Scientist: The target is RNA polymerase sigma-D factor from Clostridium.

Target sequence: MTLKEKDKLKEEVVKKYIPLVKYIASRVIIGKTKYVEYEDLVGYGMVGLMDALEKFDESKGMKFSSYASIRIKGSMIDELRKNSPISKGAMDKLNK

Starting minibinder: ESVAEFLLRVLRFLIRRARRTGDDWIRRAARRLIEFLGEFLGSNSFSPEARRVFSSLEAEFRR

Structure prediction before any mutation:
Amino acid sequence: MTLKEKDKLKEEVVKKYIPLVKYIASRVIIGKTKYVEYEDLVGYGMVGLMDALEKFDESKGMKFSSYASIRIKGSMIDELRKNSPISKGAMDKLNK
Amino acid sequence: ESVAEFLLRVLRFLIRRARRTGDDWIRRAARRLIEFLGEFLGSNSFSPEARRVFSSLEAEFRR
Repeated sequence: MTLKEKDKLKEEVVKKYIPLVKYIASRVIIGKTKYVEYEDLVGYGMVGLMDALEKFDESKGMKFSSYASIRIKGSMIDELRKNSPISKGAMDKLNK
Repeated sequence: ESVAEFLLRVLRFLIRRARRTGDDWIRRAARRLIEFLGEFLGSNSFSPEARRVFSSLEAEFRR
């Protein structure tokens, strides 16, 4: 399989899953429009999708759509934490 | 909004965020999207405007 053929397969998957990225962004943005733009989340989600394409392991028994959803949302949440002091770790971990 | 227009918006976001944060993963993602769009242009017609936008973003990425 040539490099060009690999890129063509990735193109088709990216096109197929753009709606999933947009959907997840629309769900994540709820209640957060003060801190982040929808398009920011879409951008972070696309990074997550591309990462999912590189790391997906069929042997784990998970459907790609389920795996990609986790990676897409995780990328959005991770970037939200970078732009906000509100994180899980702020739950009264001792100041160090 | 076409797939090409959407991907160009994403590319612009990634390039500018990578520059402001210095995040290597985001910069690599931008490079990969540039390569993807280059193949997409070769297999489909972008509008003249979309081609100009892509060329401008590619130049911005290289700066």

Colleague: All structures and effects of swaps here are computed predictions, not measurements.

Scientist: Suppose p.Phe13Glu is introduced into the binder's first helix, where Phe13 rests against target Asp40. What happens to binding?

Colleague: It is predicted to weaken, so the starting design remains our template. No reliable bound arrangement emerges, perhaps because glutamate brings negative charge next to an aspartate.

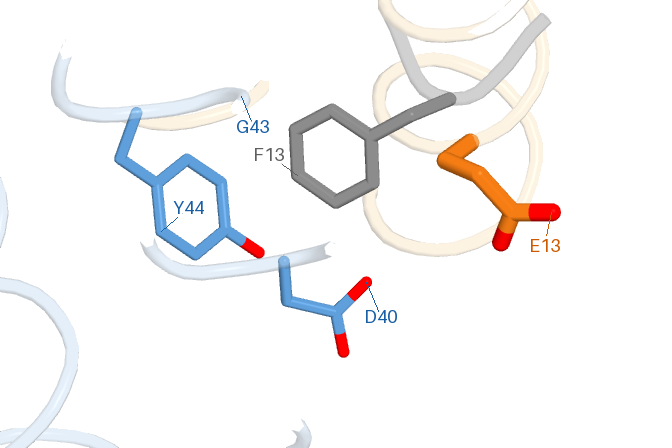
Close-up of p.Phe13Glu, with the old side chain gray, the new one orange, and target Asp40, Gly43 and Tyr44 blue. These views use one predicted model apiece and draw its polar contacts as dashes; only those that persist from model to model count as bonds in the text.

Scientist: Does p.Arg9Lys/p.Val10Pro lose or gain affinity? In that helix, Arg9 has no steady partner and Val10 grazes target Val42 and Gly43.

Colleague: It loses predicted affinity and cannot be placed confidently. Proline may disrupt the helix, although the two swaps aren't separated.

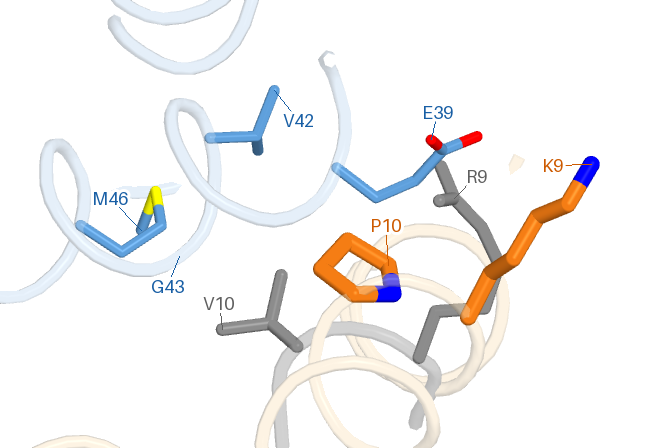
Close-up of p.Arg9Lys/p.Val10Pro with target Glu39, Val42, Gly43 and Met46.

Scientist: Should p.Phe13Arg, replacing the ring beside target Asp40, be considered a gain-of-binding variant?

Colleague: Yes, the predicted gain is large, and it becomes the template. Arg13 forms salt bridges with target Glu37 and Asp40 and lies against target Glu39. This acidic patch apparently prefers positive charge, which also fits the glutamate result. Binder Leu14 and Ile26 now meet target Tyr44, and binder Ala29 meets target Val47.

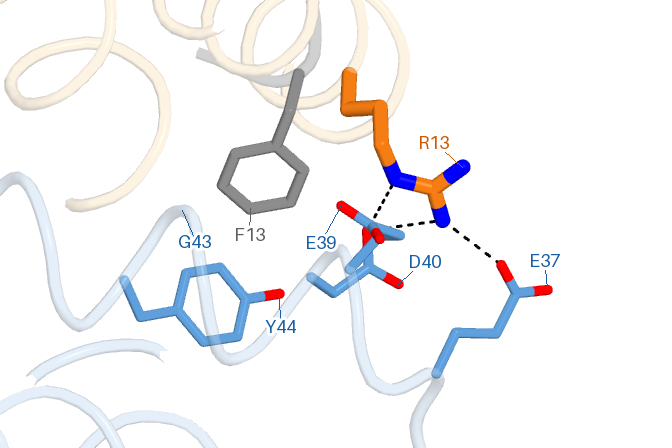
Close-up of p.Phe13Arg with target Glu37, Glu39 and Asp40.

Scientist: Is complex formation favoured or disfavoured by p.Arg32Glu? Arg32, in the second helix, makes salt bridges with target Asp51 and Glu54.

Colleague: Strongly disfavoured, by prediction. Glu32 only brushes target Val47, and binder Arg17 loses its hydrogen bond to target Tyr44. Reversing the charge near two acids may contribute.

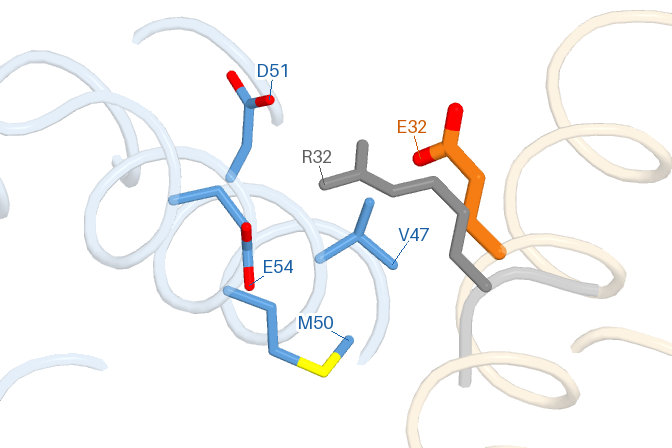
Close-up of p.Arg32Glu with target Val47, Asp51 and Glu54.

Scientist: Is p.Ala29Tyr/p.Phe36Tyr a gain or a loss? On the second helix, Ala29 touches target Val47, and Phe36 touches target Lys10, Val14 and Met50.

Colleague: Seemingly a wash in the prediction, so the template stays. Tyr29 meets target Tyr44, Val47 and Glu79, while Tyr36 keeps Met50. They hydrogen-bond to the target backbone at Ser75 and Asp51, respectively. Contacts lost by binder Arg17 and Trp25 may offset these additions.

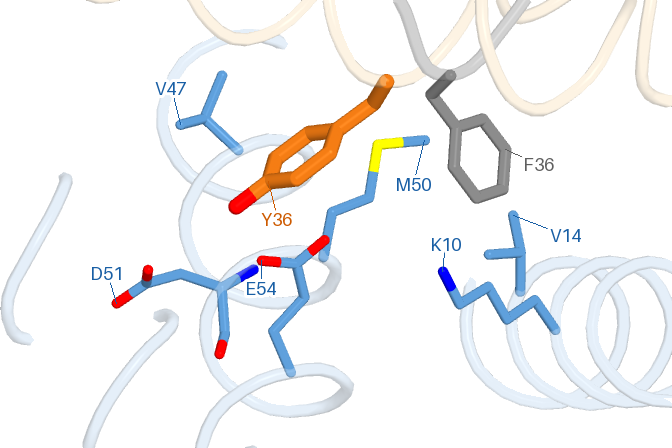
Close-up of p.Phe36Tyr with target Lys10, Val14, Met50 and Asp51.

Scientist: Phe6, in the first helix, sits against target Ile18, Lys22, Val42 and Met46. What would p.Phe6Leu do to binding?

Colleague: It is expected to weaken it. Leu6 retains only Ile18, suggesting that the smaller side chain cannot span this largely hydrophobic patch.

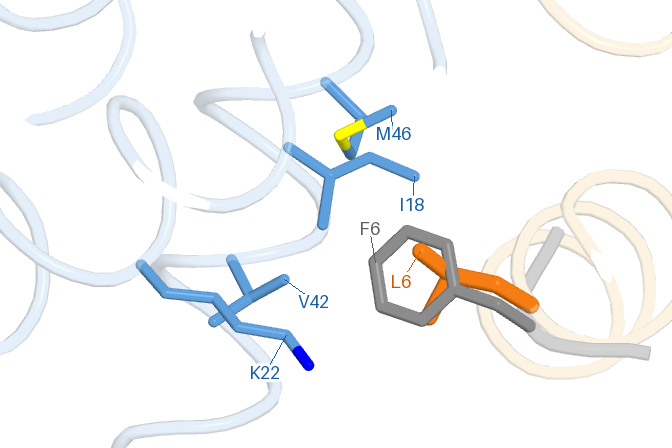
Close-up of p.Phe6Leu with target Ile18, Lys22, Val42 and Met46.

Scientist: The binder's own Glu39, in the second helix, pairs with target Lys10 but lies near the like-charged Asp7. Does p.Glu39Arg lose or gain affinity?

Colleague: Neither, as modelled, and it isn't kept. Arg39 pairs with target Glu54 instead, plausibly trading one salt bridge for another of similar worth.

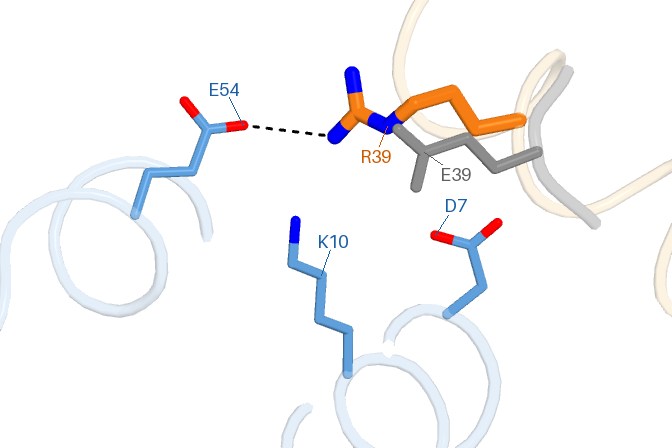
Close-up of p.Glu39Arg with target Asp7, Lys10 and Glu54.

Scientist: Does p.Leu7Met/p.Leu14Tyr count as a gain of binding? In the first helix, Leu7 skims target Met46, and Leu14 lies against target Gly43 and Tyr44.

Colleague: No, it is predicted to lose binding. Yet Met7 meets target Met46 and Met50, and Tyr14 keeps the leucine's partners while hydrogen-bonding to Tyr44's backbone. These contacts don't explain the loss.

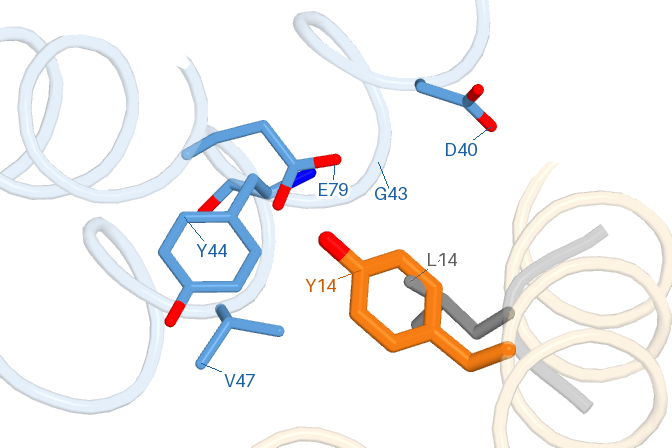
Close-up of p.Leu14Tyr with target Gly43, Tyr44 and Val47.

Scientist: Does p.Asp23Tyr/p.Trp25Lys favour or disfavour the complex? Loop residue Asp23 pairs with target Lys82 near Glu79, while second-helix Trp25 covers target Tyr44, Val47, Ser75 and Glu79.

Colleague: The prediction disfavours it. Tyr23 only grazes target Lys82 and Asn83, and Lys25 sits against the similarly charged Lys82. Lost aromatic packing, a lost salt bridge and repulsion could all contribute.

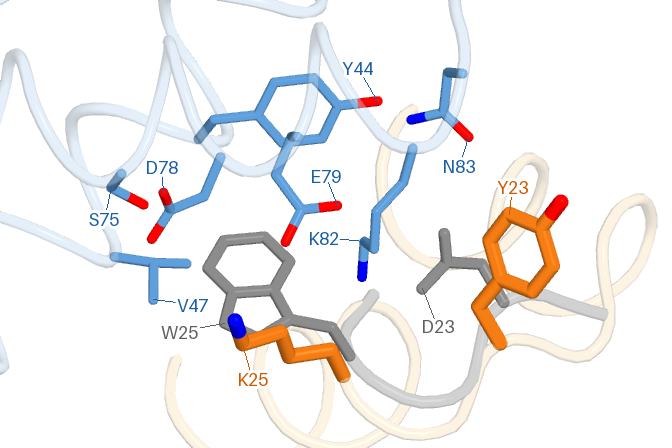
Close-up of p.Asp23Tyr/p.Trp25Lys with target Tyr44, Val47, Glu79 and Lys82.

Scientist: Is p.Arg32Leu a gain or a loss, at the arginine that pairs with target Asp51 and Glu54?

Colleague: A large predicted loss. Leu32 scarcely reaches target Val47, and both salt bridges disappear. Since leucine is neutral, repulsion alone probably doesn't explain the glutamate result; something about arginine seems to matter.

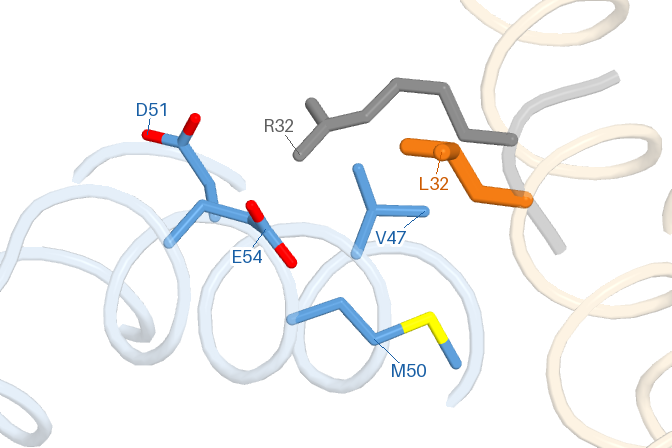
Close-up of p.Arg32Leu with target Val47, Asp51 and Glu54.

Scientist: Suppose p.Phe36Ile replaces the ring touching target Lys10, Val14 and Met50. What happens?

Colleague: Modelled binding weakens. Ile36 makes no lasting target contact, so hydrophobicity alone seems insufficient. An aromatic ring's reach may matter, consistent with tyrosine being tolerated in the earlier pair.

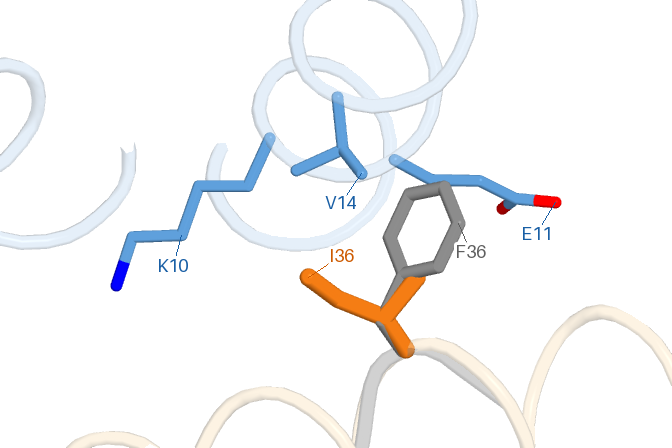
Close-up of p.Phe36Ile, with the old binder laid onto the new pose, beside target Lys10, Glu11 and Val14.

Scientist: Binder Ser45 sits in a loop without a steady target partner. Does p.Ser45Asn lose or gain affinity?

Colleague: Predicted affinity stays about level, and the template is unchanged. Asn45 just brushes target Glu11, probably too lightly to matter.

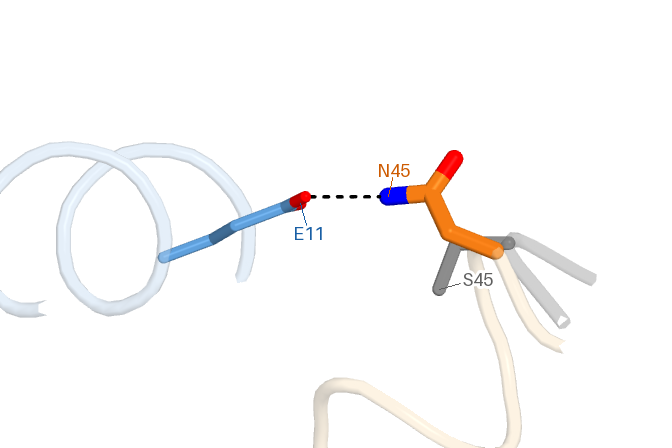
Close-up of p.Ser45Asn with target Glu11.

Scientist: Should p.Trp25Tyr be considered a gain, given Trp25's contacts with target Tyr44, Val47, Ser75 and Glu79?

Colleague: No, the computed effect is neutral, so tryptophan stays. Tyr25 keeps only Val47. New contacts elsewhere, including binder Val10 with target Met46, may compensate for the smaller ring.

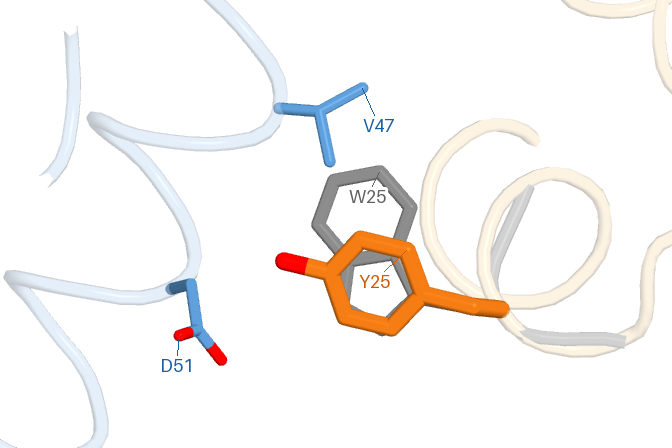
Close-up of p.Trp25Tyr, with the old binder laid onto the new pose, beside target Val47 and Asp51.

Scientist: Is complex formation favoured or disfavoured by p.Leu33Met/p.Ser43Leu? Second-helix Leu33 touches target Met50, while loop residue Ser43 has no regular partner.

Colleague: Favoured in the prediction, and both swaps join Arg13 in the template. Met33 still meets Met50, and Leu43 grazes target Asp7. Binder Leu7, Val10 and Phe36 gain contacts with target Val14, Met46 and Leu53, respectively, and binder Glu39 no longer crowds Asp7. Better overall seating may explain it, but neither swap can be credited alone.

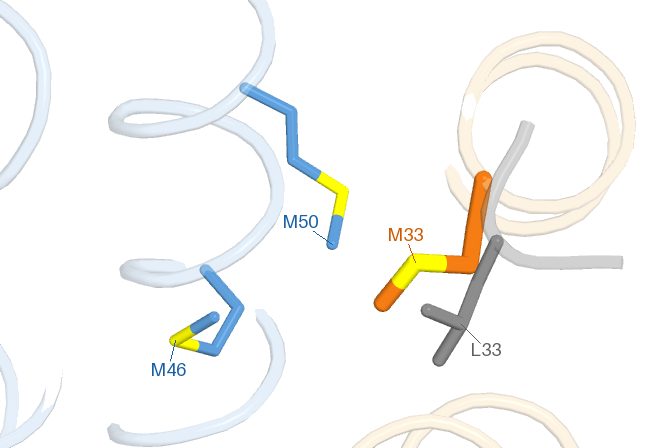
Close-up of p.Leu33Met with target Met46 and Met50.

Scientist: Is p.Gly38Arg a gain or a loss? Gly38, in the second helix, has no persistent target contact.

Colleague: A predicted wash, so it isn't carried forward. Arg38 finds no partner either, suggesting that positive charge needs suitable placement to help.

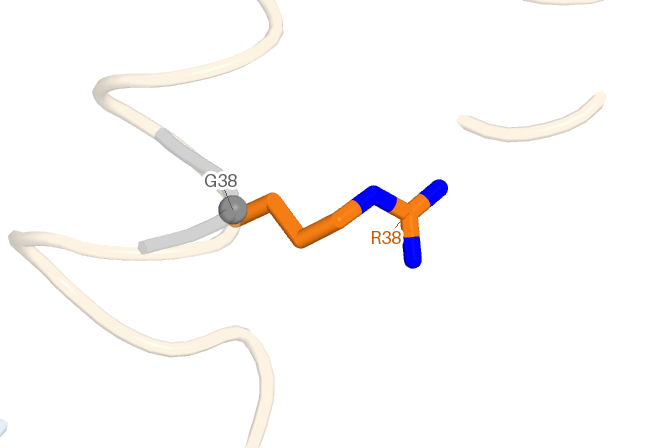
Close-up of p.Gly38Arg, with no target residue near enough to draw.

Scientist: In this template, Arg32 has no steady target contact. What would p.Arg32Val do?

Colleague: Predicted binding falls sharply. Val32 meets target Val47, while binder Leu7 and Val10 lose their contacts with target Val14 and Met46. With no steady salt bridges to lose here, those bridges cannot fully explain the preference for arginine. Its role remains unclear.

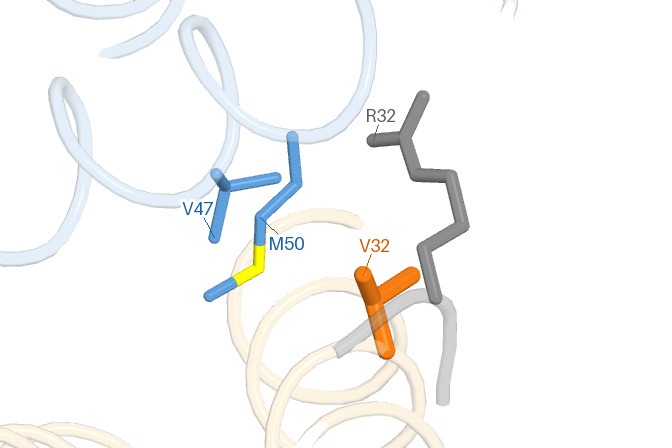
Close-up of p.Arg32Val with target Val47 and Met50.

Scientist: Does p.Phe6Asp/p.Leu43Ala lose or gain affinity? Phe6 still contacts target Ile18, Lys22, Val42 and Met46, and Leu43 skims target Asp7.

Colleague: It loses a great deal of predicted affinity, leaving no dependable model of the complex. A short, charged side chain in that hydrophobic patch is a plausible cause, especially as even leucine falls short there, but the loop swap may contribute.

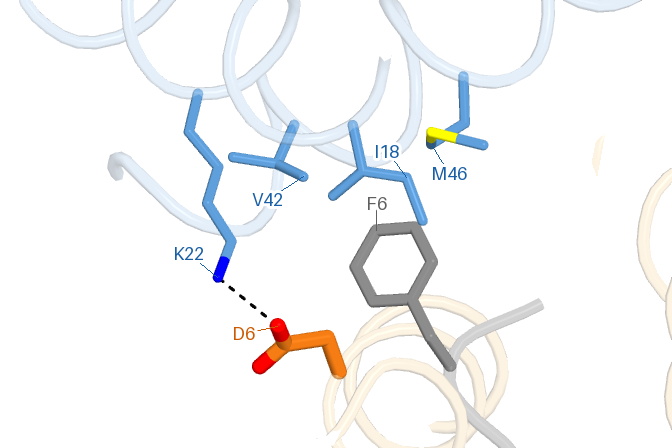
Close-up of p.Phe6Asp with target Ile18, Lys22, Val42 and Met46.

Scientist: Is p.Asp23Ser a gain-of-binding variant? Asp23 pairs with target Lys82 and sits near target Glu79.

Colleague: No, predicted binding is about the same, and aspartate stays. Ser23 lightly touches target Glu79 and Asn83. Removing an attraction and a repulsion together may cancel out.

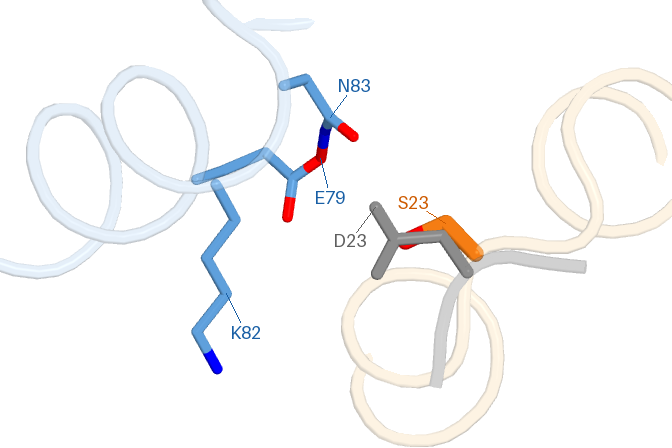
Close-up of p.Asp23Ser with target Glu79, Lys82 and Asn83.

Scientist: Does p.Ala29Gln, at the alanine resting on target Val47, favour or disfavour the complex?

Colleague: It favours the modelled complex and becomes the template. Gln29 keeps Val47, which binder Arg32 now also touches. Binder Trp25 gains target Lys82 but leaves Ser75, and binder Ile26 leaves target Tyr44. The longer side chain may adjust local packing, though the contacts offer no clear explanation.

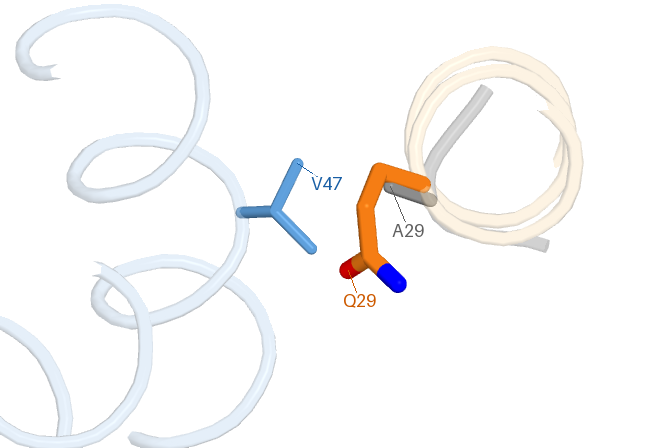
Close-up of p.Ala29Gln with target Val47.

Scientist: Which design is best overall?

Colleague: The one carrying p.Phe13Arg/p.Ala29Gln/p.Leu33Met/p.Ser43Leu. It is predicted to bind far better than the starting design, with a confidently modelled interface.

Final sequence: ESVAEFLLRVLRRLIRRARRTGDDWIRRQARRMIEFLGEFLGLNSFSPEARRVFSSLEAEFRR

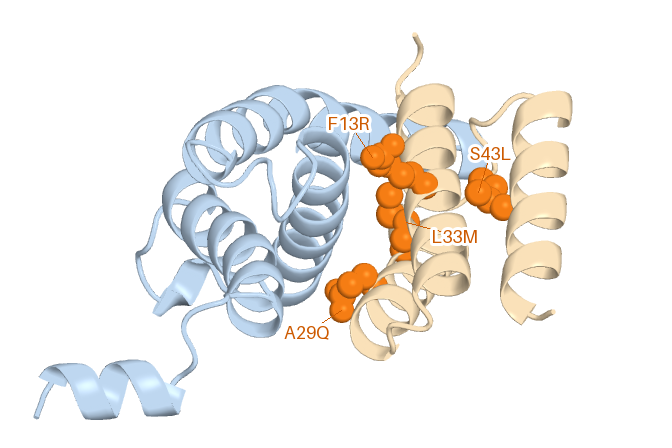
The whole final complex, with the target pale blue, the binder pale orange, and side chains that differ from the start as orange spheres.

Scientist: What does this target want from a binder?

Colleague: The predictions favour arginine at binder position 13, facing target Glu37, Glu39 and Asp40, where binder Arg9 and Arg17 also form salt bridges. They favour aromatic rings on the hydrophobic surface: binder Phe6 against target Ile18, Val42 and Met46, and binder Phe36 against target Val14, Met50 and Leu53. Binder position 25 accepts tryptophan or tyrosine. They also favour glutamine at 29, Met33 together with Leu43, and keeping Arg32, even though its contacts vary.

They argue against acid at binder position 13, smaller nonaromatic side chains at 6 or 36, and glutamate, leucine or valine at 32. Proline within the first helix and lysine at 25 look risky too, though each appears only alongside another swap. Extra contacts alone do not ensure better predicted binding.